A tyrosine on a helix of alpha-ribazole phosphatase from Roseburia marks the site this nanobody covers, along with neighbouring helices, loops and a strand.

Target sequence: MKVYLMRHGETDYNKKGLIQGTLDIPLNEFGLELAEKTKEGFKKEGLTFDYCYCSPLIRARQTAEIILRGTDTPLSYDERIREMNFGEGEGQKLADLSWNPALKNIDALFHAPEQYRATEQGESYEALLARVEDFLKHEIFPLEEKMKRVLICCHGGIIRAFLAYIKGLEIKDFWNSHQPNCSVNILEVKNQKIRILEEHKIYYTLPEEKKGSIL

Starting nanobody: QVQLVESGGGSVQPGESLRLSCQASGRISDFYNVAWYRQAPGKQRELVARIYRSGIEVYGDSAWGRFTISRDNTRNTVYLQMTSLNVEDTAVYYCNGKLIIELETLRTENYWGRGTQVTVSS

The predicted pose of the binder on its target:
């Protein structure tokens, strides 16, 4: 079974460098366009999906709806694949993390991950990786004998958590993976075993100034 | 404090099978994951397979379809079953255990065995 792990299209928060997390920000016009181009790329390669898991956040829902438009692909929403909760960082500018003392913990989250300590408002890396593990074990592995291709539409942080889990990355390297909006990572599941086949695949030409933020 | 000891290496012919064992001095189930790595002469160490506490198994490209990792908590041992061996599988095979030492920061320590030699030649 192949698993297509896809980041949602662009939002205005991505464009402005604002931290989103659990904030329910919709796709902007360019984000809708990226999703359409990604659908066209899938069609050109003859890709069809037998099932889709989608984050409940609107930016992922809108992306999945565009990708699956005109298909019979069943879709379910799953809270385990929603974006990381960035707590007090949500709505803040990435550019403000380095100088704002009220955000030093969120600065550590992105720039010194081994020093990050989640508050009650946010999510730990342990909790994030635990949701990835639970989702793989209870949703993905049981589908292997039933499905050939599964789409997962979600977010930049949770995608990095999937990749970090599979690669066995040290937490200090968590944010090193490049994940443009509508990027696709391809996994293979066979005999209850998993590997990465391809990372950061895009189906559009992206001008340099339009490449998405880390989030 | 915790030691990992590999065994089961040796010389085999192409197409044969071999089973490696990694035994822990403590509880093997205390590790977040246990992995097999290999290093051939002049090459970098590469992942062969990893098993998580949850039972999830991850494989490197070289092992895919030929090797199987498994864990026996009763024996404090992780196994690597290798089949369809070829000359490119000749390497020292290392057991690695990753322990979470601080949950809040997800800090880890890595414990390495001394390795076991596998040689595939006709």
């Amino acid at each position: 079974m192949k698993v297509y792990l896809m980041r949602h299209g662009e939002t205005d928060y991505n464009k402005k460098g604002l931290i989103q997390g659990t904030l329910d920000i919709p796709l902007n016009e360019f984000g809708l366009e990226l999703a359409e181009k990604t659908k066209e790329g899938f069609k050109k390669e003859g890709l069809t999906f037998d099932y889709c898991y989608c984050s409940p956040l609107i930016r992922a829902r809108q992306t999945a709806e565009i990708i699956l438009r005109g298909t019979d692909t069943p879709l379910s929403y799953d809270e385990r694949i929603r974006e990381m909760n960035f707590g007090e960082g949500e709505g803040q500018k990435l550019a403000d993390l380095s100088w704002n003392p009220a955000l030093k913990n969120i600065d550590a989250l992105f720039h010194a991950p081994e020093q990050y300590r989640a508050t009650e408002q946010g999510e730990s890396y342990e909790a994030l990786l635990a949701r990835v593990e639970d989702f793989l074990k209870h949703e993905i592995f049981p589908l292997e004998e039933k499905m050939k291709r599964v789409l997962i539409c979600c977010h930049g942080g949770i995608i990095r958590a999937f990749l970090a889990y599979i690669k066995g990355l040290e937490i200090k390297d968590f944010w090193n993976s490049h994940q443009p909006n509508c990027s696709v990572n391809i996994l293979e599941v066979k005999n209850q075993k998993i590997r990465i086949l391809e990372e950061h695949k895009i189906y559009y030409t992206l001008p340099e100034e339009k490449k998405g933020s880390i989030l | 404090q915790v030691q990992l000891v590999e065994s089961g290496g040796g010389s085999v012919q192409p197409g044969e099978s071999l089973r490696l064992s990694c035994q822990a001095s403590g509880r093997i189930s205390d590790f977040y994951n246990v992995a097999w790595y290999r290093q051939a002469p002049g090459k970098q160490r590469e992942l062969v397979a990893r098993i998580y506490r949850s039972g999830i198994e991850v494989y490197g490209d070289s092992a895919w379809g030929r090797f199987t990792i498994s864990r026996d908590n009763t024996r404090n041992t992780v196994y690597l079953q290798m089949t369809s061996l070829n000359v490119e599988d000749t390497a020292v095979y290392y057991c690695n255990g990753k322990l979470i030492i601080e949950l809040e920061t997800l800090r880890t320590e890595n414990y390495w065995g001394r390795g076991t030699q596998v040689t595939v030649s006709s």

Every structure and binding outcome here is computed from a model, not measured. Numbering is sequential along each chain and follows no antibody scheme.

The binder's CDR2 lies across that tyrosine, Tyr165, and pairs with the target strand at Ile194, while CDR3 reaches target Arg117, Glu126 and Glu170. Each variant is made from, and compared with, the working design, the best so far. A substitution is carried forward only where stated.

Q: What does Arg50→Pro in CDR2 do?

A: Predicted affinity is far lower. Arginine hydrogen-bonds to the backbone of target Ile166 and Lys167, whereas the proline variant cannot be placed reliably on the target. Proline cannot donate such bonds and may also distort the binder's strand.

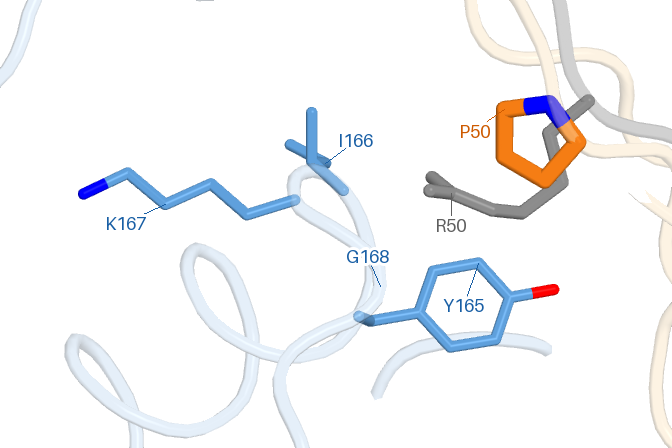
Arg50→Pro, with the old side chain gray, the new one orange, and target Tyr165 through Gly168 blue. In every panel, a dashed line is a polar contact in that particular model; the text follows the consensus of the predictions, so the two can differ.

Q: How does Glu102→Asn in CDR3 fare?

A: This variant is predicted to bind worse. Glutamate forms a salt bridge with target Arg117, but the shorter, neutral asparagine finds no lasting partner. The negative charge probably matters here.

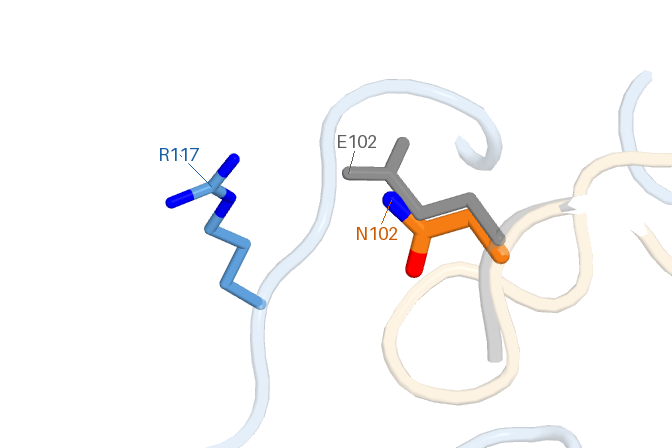
Glu102→Asn beside target Arg117.

Q: What follows from Leu106→Phe in CDR3?

A: The modelled interaction gets stronger, and Phe106 joins the working design. Both side chains rest against target Tyr125, Glu126, Leu129 and Ile171, so the larger ring may simply fill this partly hydrophobic patch better. Elsewhere, binder Ser54 gains a hydrogen bond to target Tyr165.

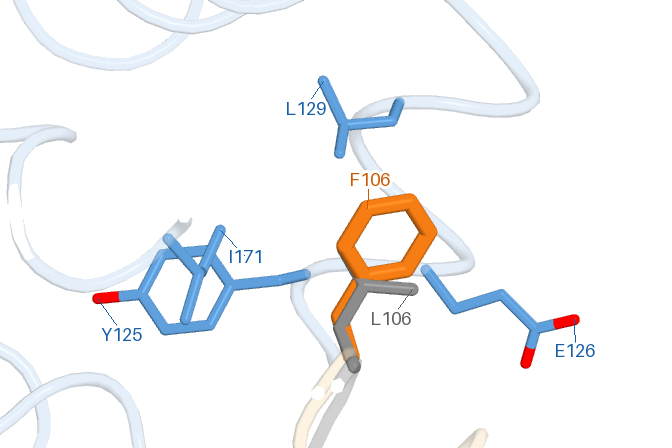
Leu106→Phe among target Tyr125, Glu126, Leu129 and Ile171.

Q: What is the effect of Tyr32→Leu in CDR1?

A: It is expected to reduce affinity. Tyrosine only grazes target Leu129 and Tyr165, and leucine makes no consistent contact. Binder Ser54 also loses its bond to target Tyr165, suggesting that the ring at 32 helps position nearby interface residues.

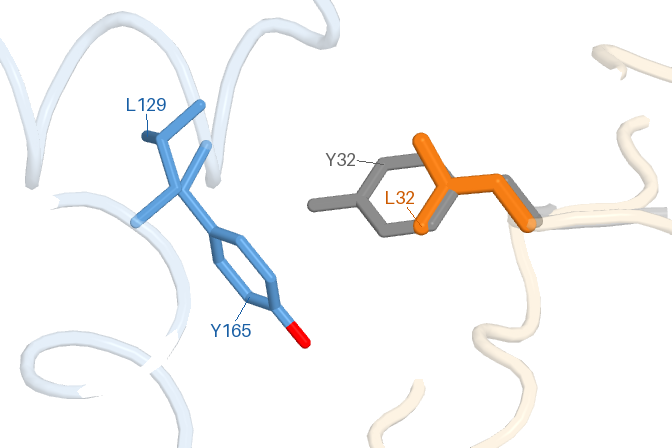
Tyr32→Leu near target Leu129 and Tyr165.

Q: What happens with Leu103→Arg in CDR3?

A: Predicted affinity is higher, so Arg103 is carried forward. Leucine leans against target Glu126; arginine keeps that contact and adds a salt bridge. A long, positive side chain seems a better match for this acidic neighbour.

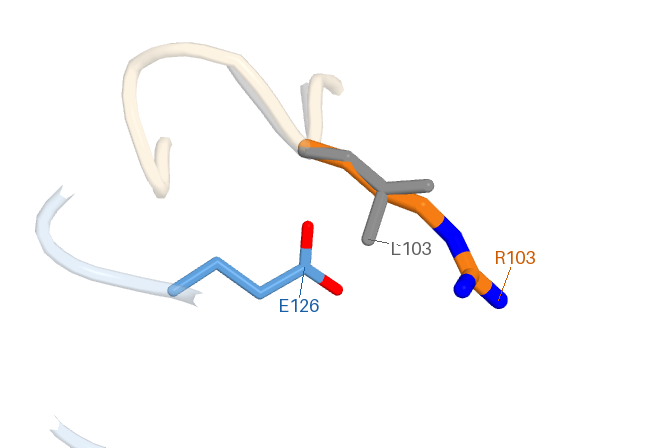
Leu103→Arg beside target Glu126.

Q: How does Glu102→Pro in CDR3 compare?

A: It gives a much poorer predicted binder. The salt bridge to target Arg117 disappears, leaving only a faint touch on target Glu126. New packing of binder Thr105 and Phe106 against target Gln115 and Tyr125, respectively, does not compensate. Like asparagine, proline removes the charge, and it may also bend the loop.

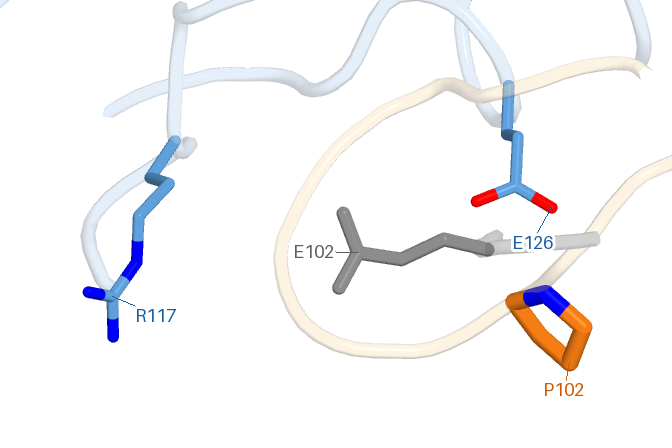
Glu102→Pro with target Arg117 and Glu126.

Q: What comes of Arg50→Tyr in CDR2?

A: The modelled interaction gets much weaker. As with proline, no dependable arrangement of the complex emerges. Arginine's reach and hydrogen-bond donors appear hard to replace against the backbone of target Ile166 and Lys167.

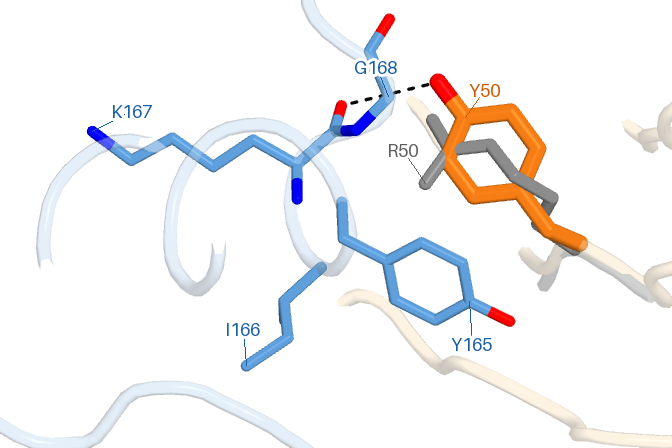
Arg50→Tyr with target Tyr165 through Gly168.

Q: What does Tyr52→Lys in CDR2 do?

A: Predicted affinity is lower. Lysine, like tyrosine, lies against target Tyr165 and hydrogen-bonds to its backbone. However, binder Ser54 loses its backbone bond to target Lys137, and binder Ile56 leaves target Glu133. The ring may help seat the surrounding loop.

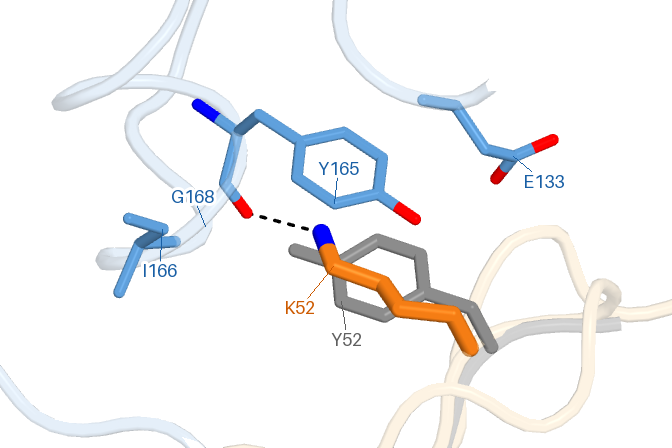
Tyr52→Lys with target Glu133, Tyr165, Ile166 and Gly168.

Q: How does Phe106→Lys in CDR3 fare?

A: The variant is predicted to bind far worse. In the working design, phenylalanine touches target Glu126, Leu129 and Ile171; lysine loses Ile171. Binder Glu104 gains a backbone bond with target Glu126, and binder Arg107 meets target Glu114, but placing a charge in a hydrophobic patch probably costs more.

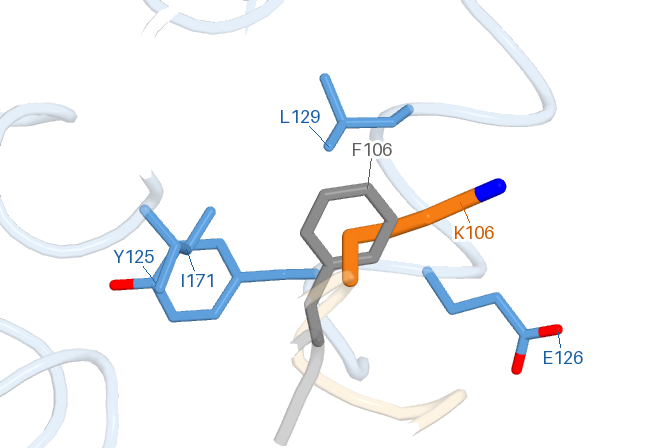
Phe106→Lys among target Tyr125, Glu126, Leu129 and Ile171.

Q: What about Phe106→Arg?

A: Predicted affinity is much lower. Arginine keeps phenylalanine's partners and also reaches target Tyr125, while binder Ile56 loses target Glu133. Touching the same residues is not enough: the patch apparently prefers an uncharged, nonpolar occupant.

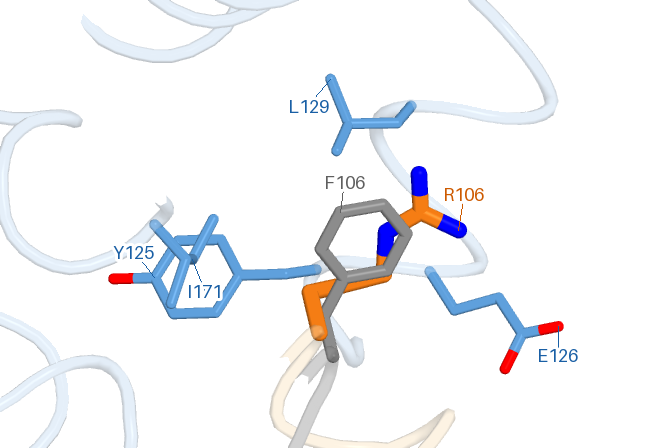
Phe106→Arg among target Tyr125, Glu126, Leu129 and Ile171.

Q: What follows from Tyr52→Gln in CDR2?

A: The modelled interaction gets weaker. Glutamine stays against target Tyr165 but drops the hydrogen bond to its backbone, and binder Ile56 parts from target Glu133. A new bond from binder Arg107 to the backbone of target Glu114 does not offset what looks like a looser CDR2 fit.

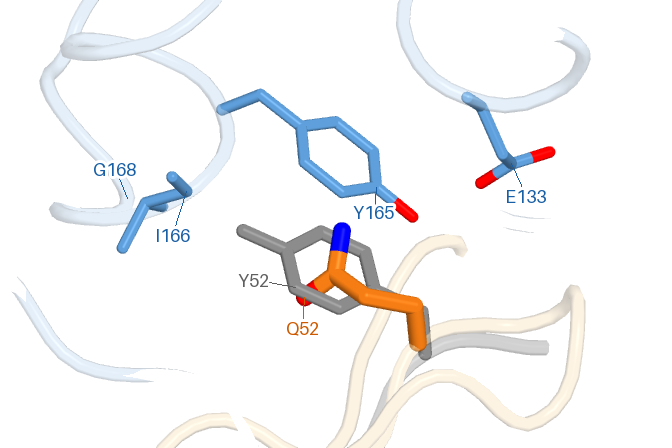
Tyr52→Gln with target Glu133, Tyr165, Ile166 and Gly168.

Q: What is the effect of Thr105→Asp in CDR3?

A: It is expected to reduce affinity sharply. Aspartate keeps threonine's contact with target Arg117 and adds a salt bridge, but binder Glu102 loses its own bridge to that arginine. Binder Lys98 also loses its bond to the backbone of target Gly168. The added acid may compete for an already engaged partner and shift the loop.

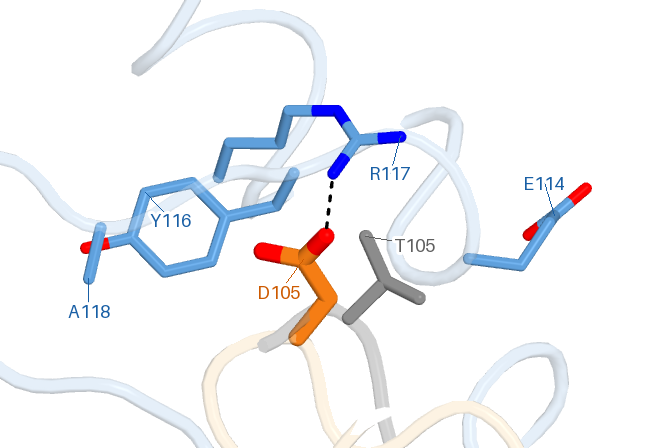
Thr105→Asp with target Glu114, Tyr116, Arg117 and Ala118.

Q: How does Glu57→Ala in CDR2 compare?

A: It makes a poorer predicted binder. Glutamate's backbone hydrogen-bonds to that of target Ile194, whereas alanine merely brushes target Gln192, Lys193 and Ile194. Binder Thr68 also loses its bond to target Lys193. The side chain seems to influence how closely the strands meet.

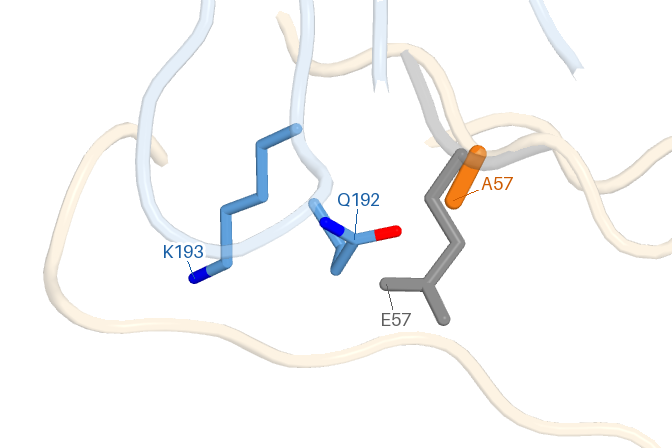
Glu57→Ala near target Gln192 and Lys193.

Q: What happens with Tyr52→Trp in CDR2?

A: Predicted affinity is far lower. Tryptophan contacts target Tyr165 and Gly168, and binder Phe106 regains target Tyr125, but the hydrogen bond to the Tyr165 backbone is gone. Aromatic character alone appears insufficient without tyrosine's size and hydroxyl placement.

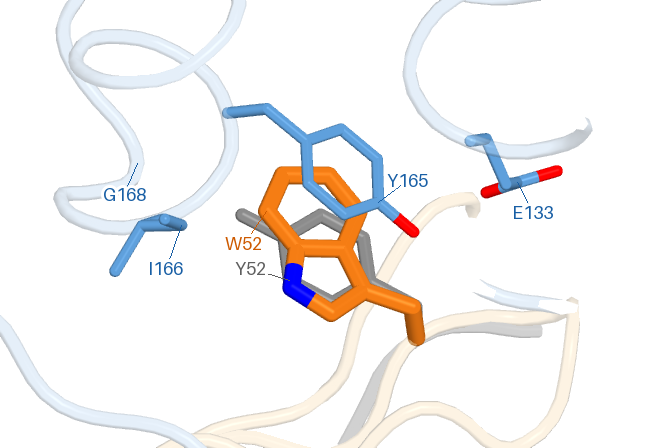
Tyr52→Trp with target Glu133, Tyr165, Ile166 and Gly168.

Q: What comes of Val58→Trp in CDR2?

A: This variant is predicted to bind much worse. Valine nestles against target Ile166 and Ile194, while tryptophan yields no trustworthy placement of the binder. Its bulky rings probably exceed the available space.

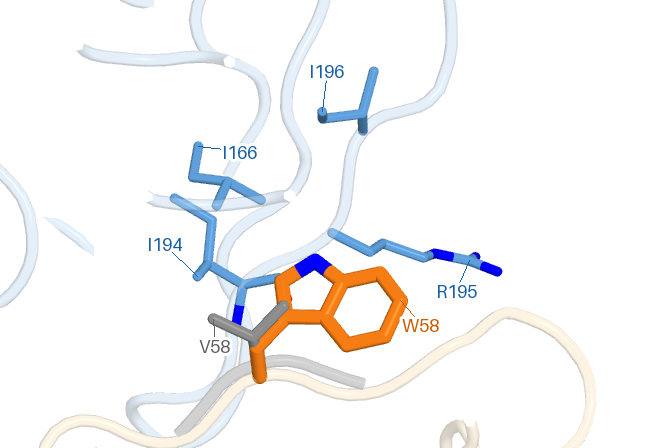
Val58→Trp, laid onto the earlier design's pose, with target Ile166, Ile194, Arg195 and Ile196.

Q: How does Tyr52→Arg in CDR2 fare?

A: The modelled interaction gets far weaker. Arginine preserves the packing and backbone bond at target Tyr165, yet binder Ser54 loses its bonds to target Lys137 and Tyr165, and binder Ile56 loses target Glu133. As with lysine, the cost seems to fall on the neighbours.

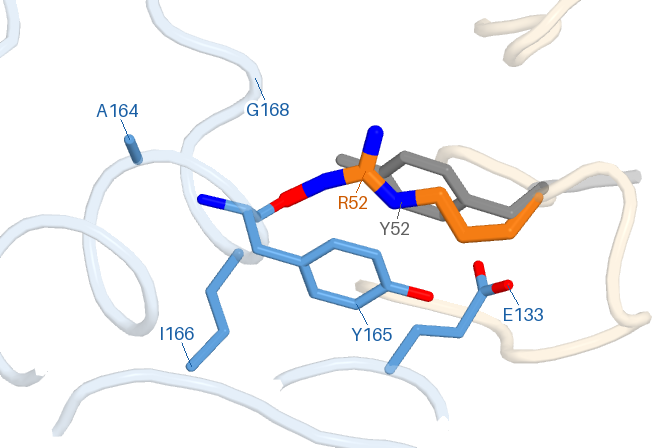
Tyr52→Arg with target Glu133, Ala164, Tyr165, Ile166 and Gly168.

Q: What does Tyr59→Ile in CDR2 do?

A: It is expected to enhance affinity, and Ile59 enters the working design. Both residues lie against target Lys193 and pair through the backbone with target Ile194. Lys193, however, trades a hydrogen bond with binder Thr68 for a salt bridge with binder Glu57. The smaller isoleucine may allow that rearrangement.

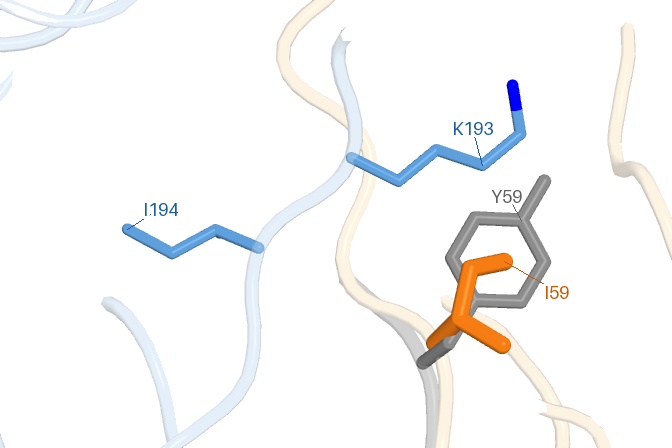
Tyr59→Ile beside target Lys193 and Ile194.

Q: What follows from Glu57→Asp in CDR2?

A: Predicted affinity is much lower. Aspartate keeps the backbone bond with target Ile194 but loses the salt bridge to target Lys193, and binder Trp64 loses its hydrogen bond to target Glu188. The charge is unchanged, so side-chain reach probably matters.

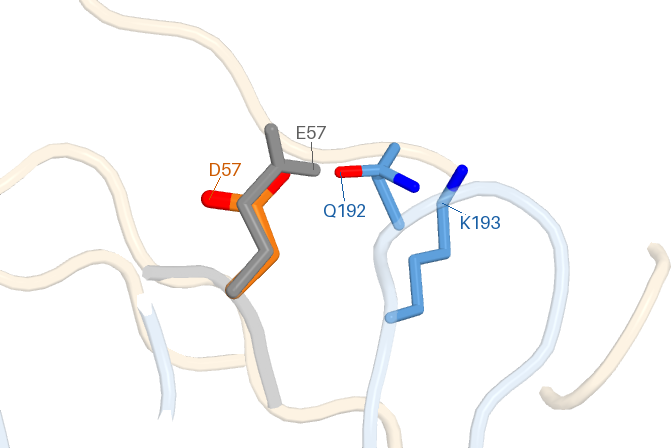
Glu57→Asp near target Gln192 and Lys193.

The best design overall combines Tyr59→Ile, Leu103→Arg and Leu106→Phe, and is predicted to bind far better than the starting nanobody.

Final sequence: QVQLVESGGGSVQPGESLRLSCQASGRISDFYNVAWYRQAPGKQRELVARIYRSGIEVIGDSAWGRFTISRDNTRNTVYLQMTSLNVEDTAVYYCNGKLIIERETFRTENYWGRGTQVTVSS

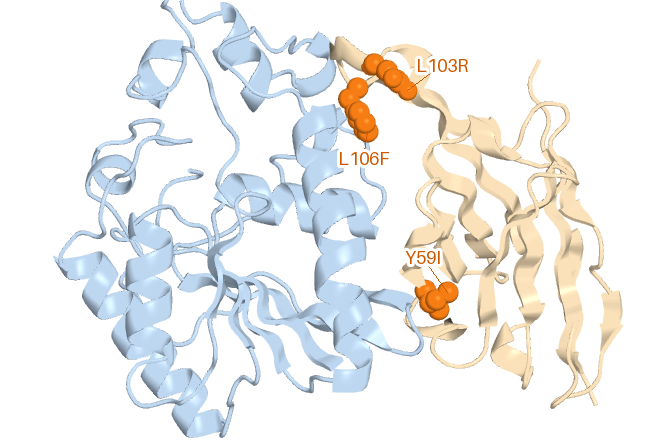
The whole final complex, with the target pale blue, the binder pale orange and side chains that differ from the start as orange spheres.

Around target Tyr165, the predictions favor a binder with Arg50 and Tyr52 bonding to the target backbone, supported by Tyr32 nearby. Along the target strand, they favor a compact hydrophobic residue such as Val58, isoleucine over tyrosine at 59, and a glutamate at 57 that can reach target Lys193. Binder framework residues Asp61 and Trp64 also engage this strand, though no variant tests them.

In CDR3, the predictions favor acidic Glu102 facing target Arg117, basic Arg103 facing target Glu126, and nonpolar Phe106 against target Leu129 and Ile171. They argue against proline at binder positions 50 or 102, a bulky ring at 58, a shorter side chain at 57, another acid at 105 and positive charge at 106. Every replacement tried for binder Arg50 or Tyr52 lowers predicted affinity, so both are best left in place.